# Side-chain swaps in a nanobody against a DUF448 protein

The target is a DUF448 domain-containing protein from Chloroflexota.

Target sequence: MVNQQQTHQKHIPERSCVVCRTKAPKRSLTRLVVIDGELHIDPSGKMKGRGAYLCQNDGCWERAMKTNVLNHALKVTLTDDSRQRLSEAMPSS

Starting nanobody, numbered sequentially like the target: QVQLVETGGGLVQAGGSLRLSCAASGNISDLFVMGWFRQAPGKQRELVAAILDDGSANYADSVKGRFTISRDNTKGSVYLQMNSLKPEDTAVYYCAADYGYSRDGEFDYWGRGTQVTVSS

Computed backbone of the complex, before any changes:
């Protein structure tokens, strides 16, 4: 079977949170990207590279900061600076 | 390697309840997230619920308040208690599990599914 049907969805780009796996419109998620070994929050969505996405759930942010999920998903060893940036970007309330 | 086996599907009247079980076997000690997906004929597979290894859970809006996910890390099992079932809950339900490596949030391991049919 070499001729696959092409599935094309109109401009509804969705991504899944790497922690809880909730699928949502990507603009409702926080994009994280690694540049030169450092994690950055990418609010524009335009920073180069494949990113990982994180939802607004407090539990997901705490889990992301305290475990290796982002190390594995982004193929990086997060520095203390990168973890601090993540902590500072954590959604309030 | 992880293998997932779902049980507990079946036919139930609207308003009824079912409890799905999923047993994981193999290298289960580092499983980070487990979850349930469902797929109705002609529709895309959708997340129903997911639960982390610390017990925190999230749900699709369509099932909040009706479904409860739970997990037994010792057995490597995940469960879905489905209450107040509706005909639109009719689908094949899949267990899924992952070690947390995916950037796209995709699960690495999937069961073969169990049919849930809710009659009106």
């Amino acid at each position: 079977m070499v001729n696959q049907q092409q599935t094309h969805q109109k401009h509804i780009p969705e991504r899944s949170c790497v922690v809880c796996r909730t699928k949502a419109p990507k603009r409702s998620l926080t994009r994280l990207v690694v540049i030169d070994g450092e994690l950055h929050i990418d609010p524009s969505g335009k920073m180069k590279g494949r990113g990982a996405y994180l939802c607004q759930n407090d539990g997901c942010w705490e889990r992301a900061m305290k475990t290796n999920v982002l190390n594995h998903a982004l193929k990086v060893t997060l520095t203390d600076d990168s973890r601090q940036r993540l902590s500072e970007a954590m959604p309030s309330s | 390697q992880v293998q997932l086996v779902e049980t507990g599907g079946g036919l139930v009247q609207a308003g009824g309840s079912l409890r799905l079980s999923c047993a994981a076997s193999g290298n289960i000690s580092d499983l980070f997230v487990m979850g349930w997906f469902r797929q109705a004929p002609g529709k895309q597979r959708e997340l129903v619920a997911a639960i982390l290894d610390d017990g925190s859970a999230n749900y699709a809006d369509s099932v909040k308040g009706r479904f409860t996910i739970s997990r037994d890390n010792t057995k490597g099992s995940v469960y879905l208690q489905m209450n107040s079932l509706k005909p639109e809950d009719t689908a094949v339900y899949y267990c899924a599990a992952d070690y947390g490596y995916s950037r796209d949030g995709e699960f690495d391991y999937w069961g073969r599914g169990t049919q849930v049919t809710v009659s009106s």

All structures, and all verdicts on whether binding rises, falls or holds, are computed rather than measured.

## Around target R63 and R21

What do L52Q and G105P do to the starting nanobody, the first parent?

Result: Predicted affinity is lower. In the parent, L52 in CDR2 rests against target V19 and R63, and G105 in CDR3 makes a backbone hydrogen bond to target R21. Proline may distort that backbone, but the design cannot be placed reliably, so its contacts are unknown.

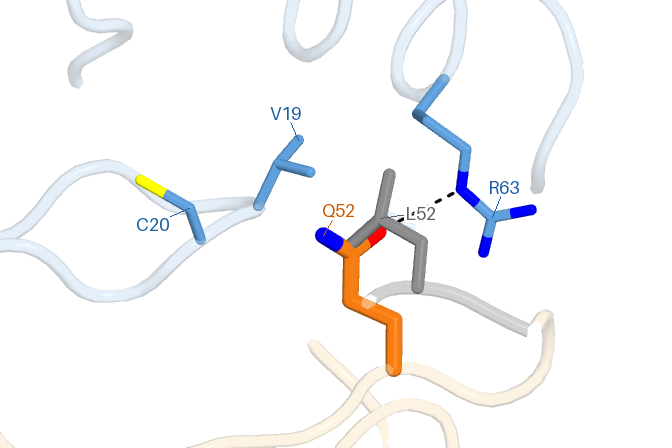
L52Q near target V19, C20 and R63, with the old side chain gray, the new one orange and target residues blue. Dashes in these pictures mark polar contacts in a single prediction; some don't hold up in repeat predictions, and the text doesn't count them.

How does the parent fare with F32W and D54E?

Result: The pair is predicted to weaken binding, and the pose is uncertain. The parent's F32, in CDR1, lies against target V19, R63 and V69, while its D54 in CDR2 touches the same arginine. Both replacements are larger and may fit less well.

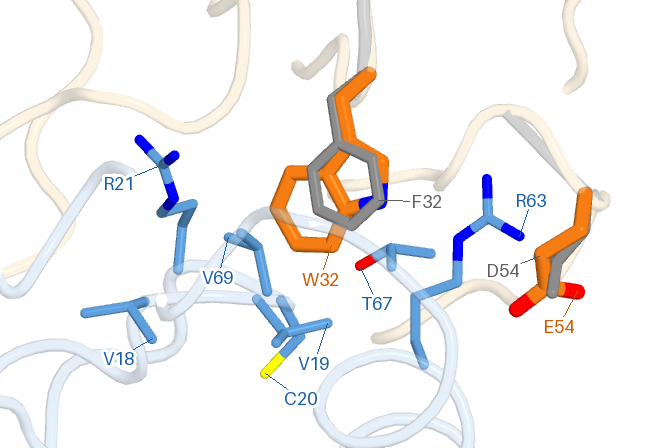
F32W and D54E laid onto the parent's pose, near target V19, R63 and V69.

What follows from N58K and G100L?

Result: This design is expected to be a weaker binder, with no dependable pose. The parent's N58 in CDR2 touches target C20 and hydrogen-bonds to target T22, a link that long, charged lysine may not reproduce. Leucine adds bulk in CDR3, where G100 only grazes target R21, V69, H72 and A73.

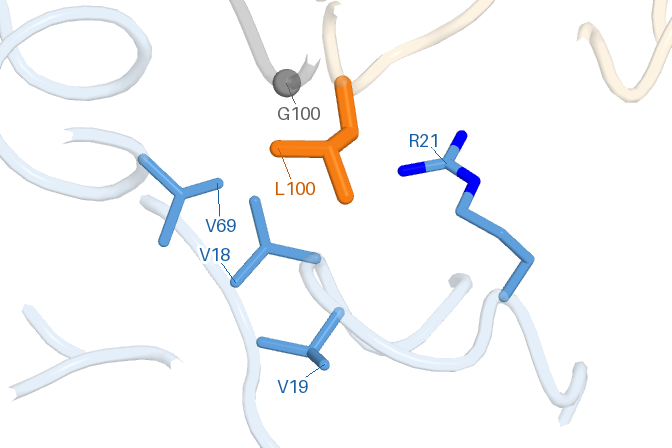
G100L beside target V18, V19, R21 and V69.

What is the effect of D98W and D104R in CDR3?

Result: The predicted effect is negative. The parent's D98 forms a salt bridge with target R21, which tryptophan cannot do, while its D104 just brushes target S16. No clear pose emerges, but removing two acids near an arginine is a plausible cost. The starting nanobody remains the parent.

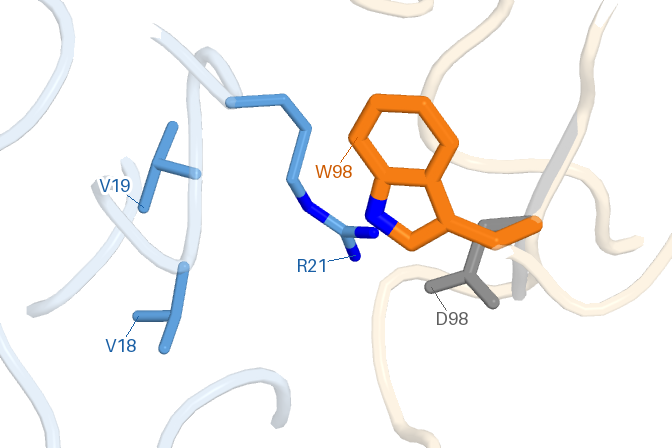
D98W laid onto the parent's pose, near target V18, V19 and R21.

## CDR2 and the middle of CDR3

What happens when L52Q is paired with R103P?

Result: Predicted affinity is higher, and this design becomes the parent. Binder Q52 trades leucine's packing for a hydrogen bond to target R63. Binder R103 in CDR3 lay against target R50 and A73, putting two positive charges close together. Proline removes that pairing, keeps both contacts and adds target A52.

The gain comes although binder F32 loses touch with target R63 and binder E106 loses its backbone hydrogen bond to target R21. Neither swap can take sole credit, though the contrast with the first design suggests that G105P was a liability there.

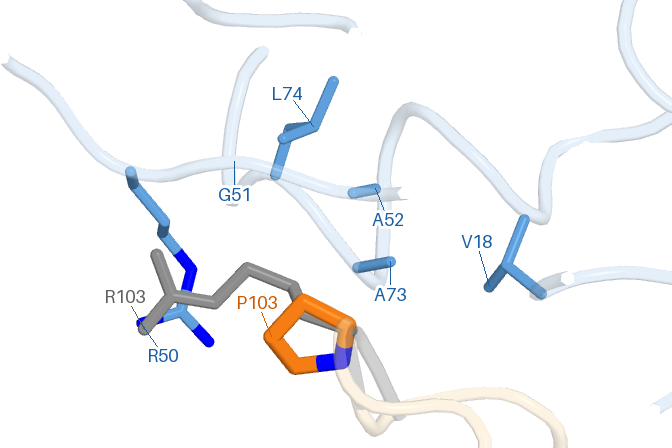
R103P beside target R50, G51, A52 and A73.

How do D54K and G105S change this parent?

Result: They are predicted to be very harmful, and the binder has no convincing placement. The parent's D54 now forms a salt bridge with target R63, so lysine would turn attraction into repulsion. Serine may also restrict the backbone where binder G105 hydrogen-bonds to target R21.

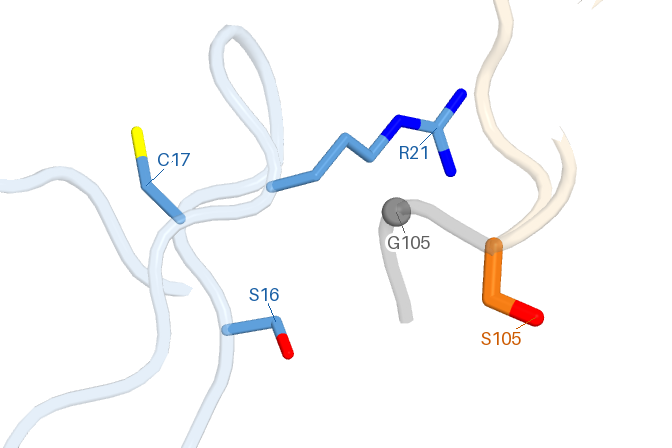
G105S near target S16, C17 and R21.

What do F32R and D54E do together?

Result: A weaker binder is expected. Binder E54 keeps both the packing and the salt bridge with target R63. Binder R32 still touches target V69 and gains hydrogen bonds to the backbone of target V18 and V19. However, it gives up phenylalanine's packing on that V19 and brings positive charge close to target R21 and R63. These costs may outweigh the new bonds.

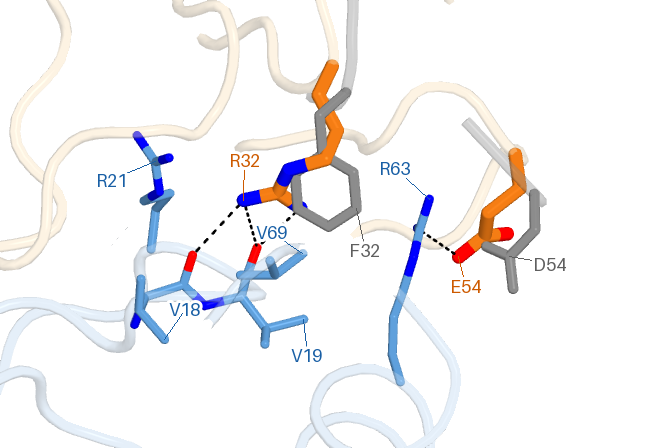
F32R and D54E among target V18, V19, R21, R63 and V69.

How does the parent respond to N58M and G100E?

Result: Predicted affinity is much lower, and the pose is unresolved. Methionine lacks the amide with which binder N58 hydrogen-bonds to target T22. Glutamate might seem suited to nearby target R21, but binder position 100 may have little room for a side chain.

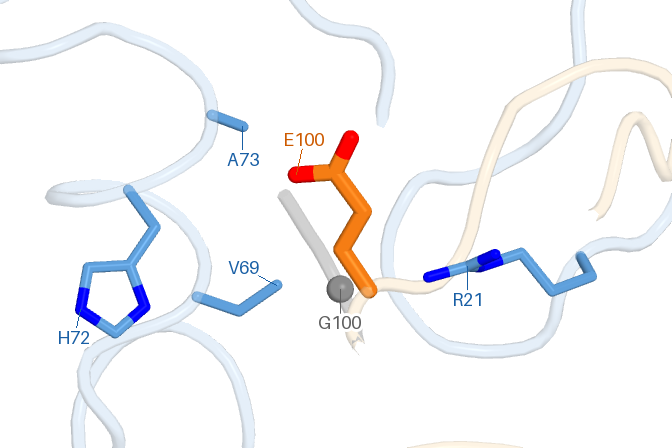
G100E laid onto the parent's pose, near target R21, V69, H72 and A73.

What comes of Q52D and P103Y?

Result: The swaps are predicted to weaken binding sharply. Aspartate complements the charge of target R63 but is shorter than the glutamine that reaches it. Tyrosine puts a large ring where compact proline meets target R50, A52 and A73. Without a trustworthy pose, either explanation is tentative.

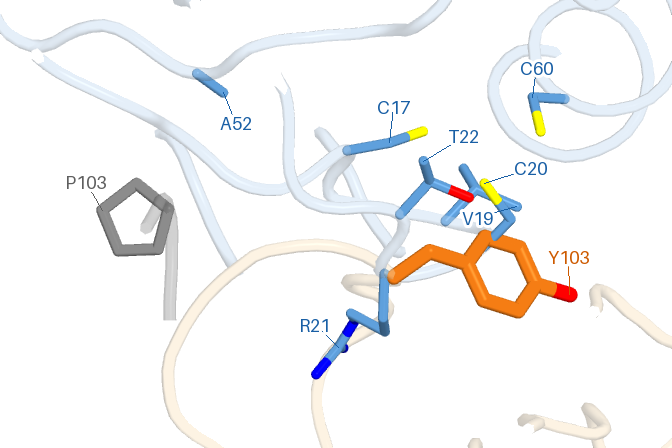
P103Y laid onto the parent's pose, with target C17, V19, C20, R21, T22 and A52.

What if D54K is combined with P103I?

Result: The predicted effect is strongly negative, with no reliable pose. Lysine again removes the acid facing target R63. Isoleucine is nonpolar like proline, but lacks the ring that may hold CDR3 in shape against target A52 and A73.

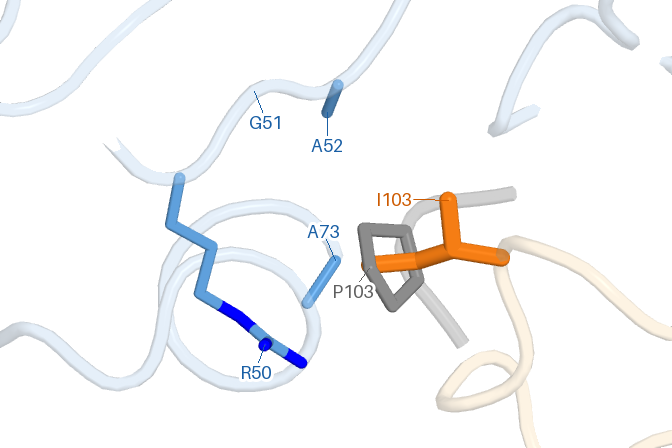
P103I laid onto the parent's pose, beside target R50, G51, A52 and A73.

How do Q52F and P103R compare with the parent's residues?

Result: The design is expected to be a far weaker binder, and its placement is unclear. Phenylalanine cannot make glutamine's hydrogen bond to target R63, and arginine restores the positive charge that earlier sat close to target R50. The parent still carries just L52Q and R103P.

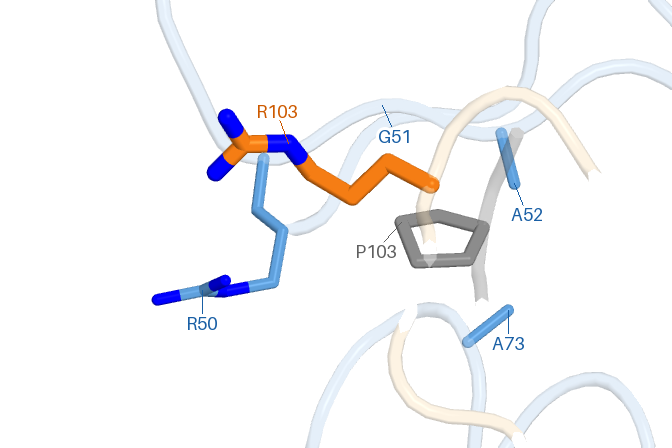
P103R beside target R50, G51, A52 and A73.

## CDR1, CDR2 and the contact with target H72

What do V33I and Y101M do to the parent?

Result: They are predicted to strengthen binding greatly, and both carry forward into the new parent. In CDR1, the slightly larger I33 keeps valine's contact with target R21 and also reaches target C20. In CDR3, flexible M101 lies against target H72, as tyrosine did, and adds a backbone hydrogen bond to target K75.

Elsewhere, binder N58 gains a hydrogen bond to the backbone of target C20. Around target R21, binder E106 regains its backbone hydrogen bond and G105 loses its own, while D98 loses its packing but keeps its salt bridge. The interface seems to settle into a better fit, though each swap's share is unknown.

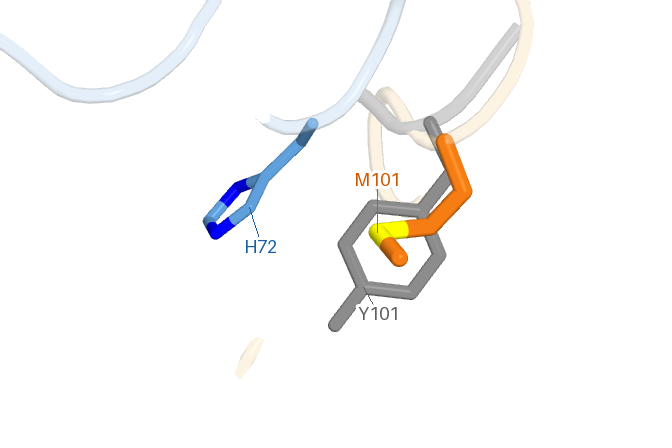
Y101M beside target H72.

What is the effect of F32M and D54Y?

Result: Predicted affinity is far lower, with no well-defined pose. Methionine stays hydrophobic but may cover target V19 and V69 less well than phenylalanine's ring. Tyrosine gives up the salt bridge to target R63.

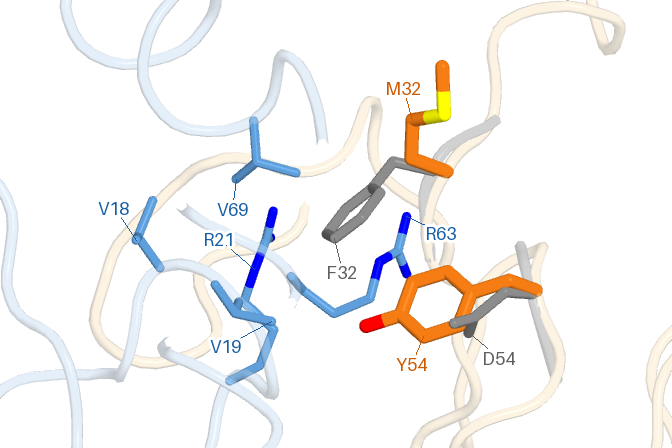
F32M and D54Y laid onto the parent's pose, near target V19, R63 and V69.

How does the parent fare with D53I and M101P?

Result: This pair is predicted to be very harmful, and the pose is in doubt. Isoleucine removes the salt bridge from binder D53, in CDR2, to target R63. Proline shortens the side chain facing target H72 and may disturb the backbone hydrogen bond to target K75.

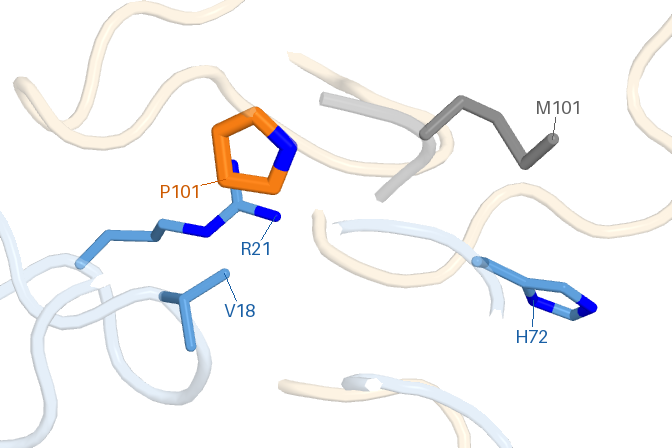
M101P laid onto the parent's pose, near target V18, R21 and H72.

## Along CDR3

What follows from G100A and G105Y?

Result: A much weaker binder is expected, and it sits differently on the target. The parent's G100 grazes target R21, V69, H72 and A73, and its G105 grazes target S16, C17 and R21. Binder A100 instead brushes target R31, G45, M47 and G49, while binder Y105 finds no consistent partner. The glycines may matter more for loop shape than for direct contact.

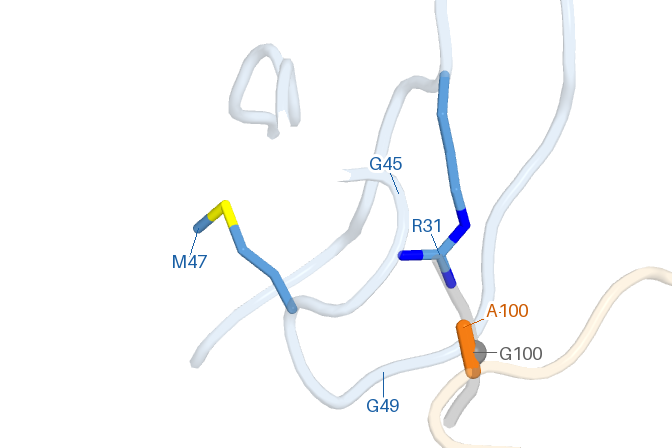
G100A near target R31, G45, M47 and G49, with the parent laid onto the new pose.

What happens with S102E and F107E?

Result: The predicted effect is strongly negative, and no firm pose emerges. The parent's S102 only skims target V18 and A73, while its F107 lies against target R21. Extra acids do not automatically suit an arginine-rich site, and the lost aromatic packing may matter more.

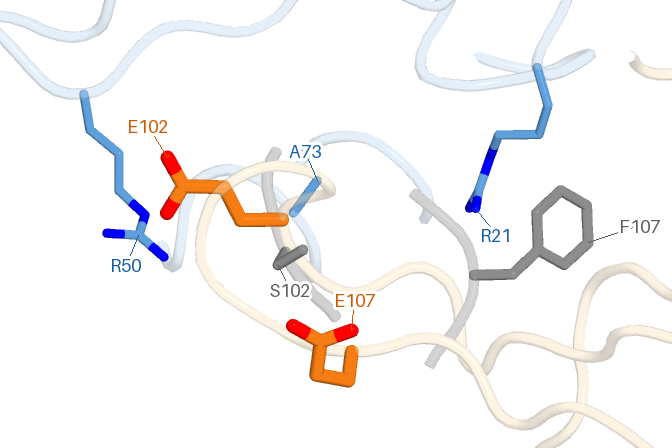
S102E and F107E laid onto the parent's pose, near target R21, R50 and A73.

How do D98N and F107I change the parent?

Result: They are predicted to weaken binding markedly, leaving the pose uncertain. Both look conservative, yet asparagine loses the charge that pairs with target R21, and isoleucine loses the flat ring that rests against it.

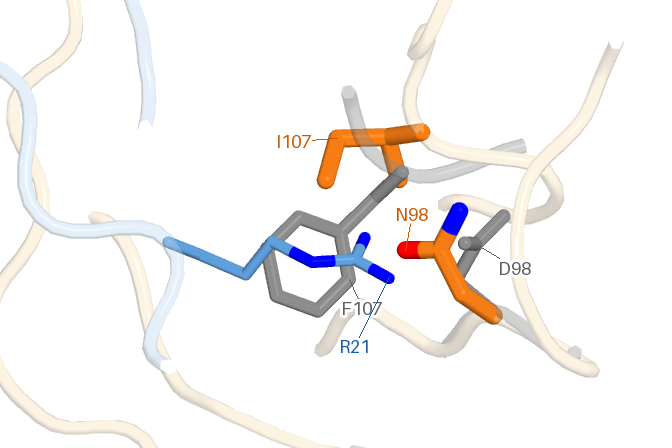
D98N and F107I laid onto the parent's pose, beside target R21.

What comes of D53W and P103G?

Result: Predicted affinity is much lower, and the binder cannot be placed with confidence. Tryptophan removes a salt bridge to target R63. Glycine probably loosens CDR3 and offers less surface to target R50, A52 and A73.

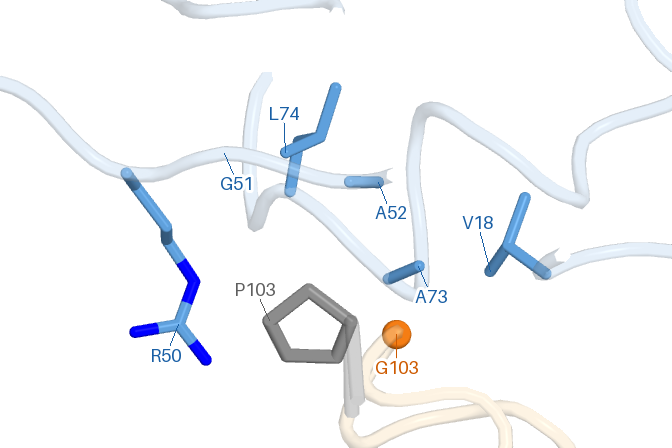
P103G laid onto the parent's pose, beside target R50, A52, A73 and L74.

## What this target wants

The best design carries V33I, L52Q, Y101M and R103P. Its predicted affinity is far higher than the starting nanobody's, and its interface is modelled with moderate confidence.

Best sequence: QVQLVETGGGLVQAGGSLRLSCAASGNISDLFIMGWFRQAPGKQRELVAAIQDDGSANYADSVKGRFTISRDNTKGSVYLQMNSLKPEDTAVYYCAADYGMSPDGEFDYWGRGTQVTVSS

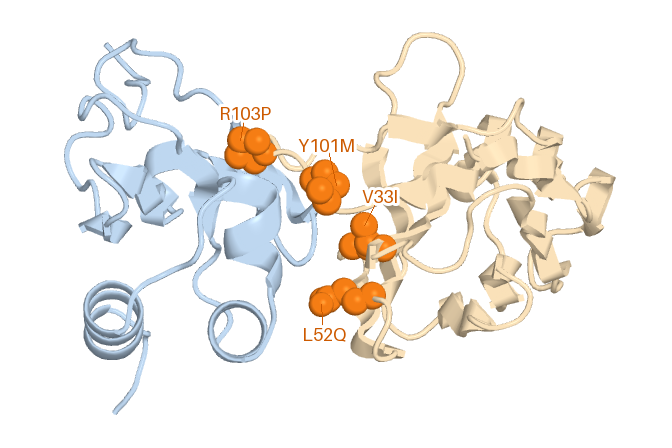
The whole complex, with the target pale blue, the binder pale orange and side chains that differ from the start as orange spheres.

Because swaps came in pairs, preferences at single positions are inferences. The predictions favor surrounding two target arginines. Target R63 takes the binder acids D53 and D54 and a hydrogen bond from binder Q52. Target R21 takes the binder's acidic D98, aromatic F107, aliphatic I33 and a backbone hydrogen bond with E106.

Around these, the predictions favor binder F32 on target V19 and V69, the amide of binder N58 at target C20 and T22, flexible binder M101 at target H72, and compact, uncharged binder P103 against target R50, A52 and A73. They argue against positive charge at binder positions 32, 54 and 103, against losing the acids at 53, 54 and 98, and against replacing the glycines at 100 and 105.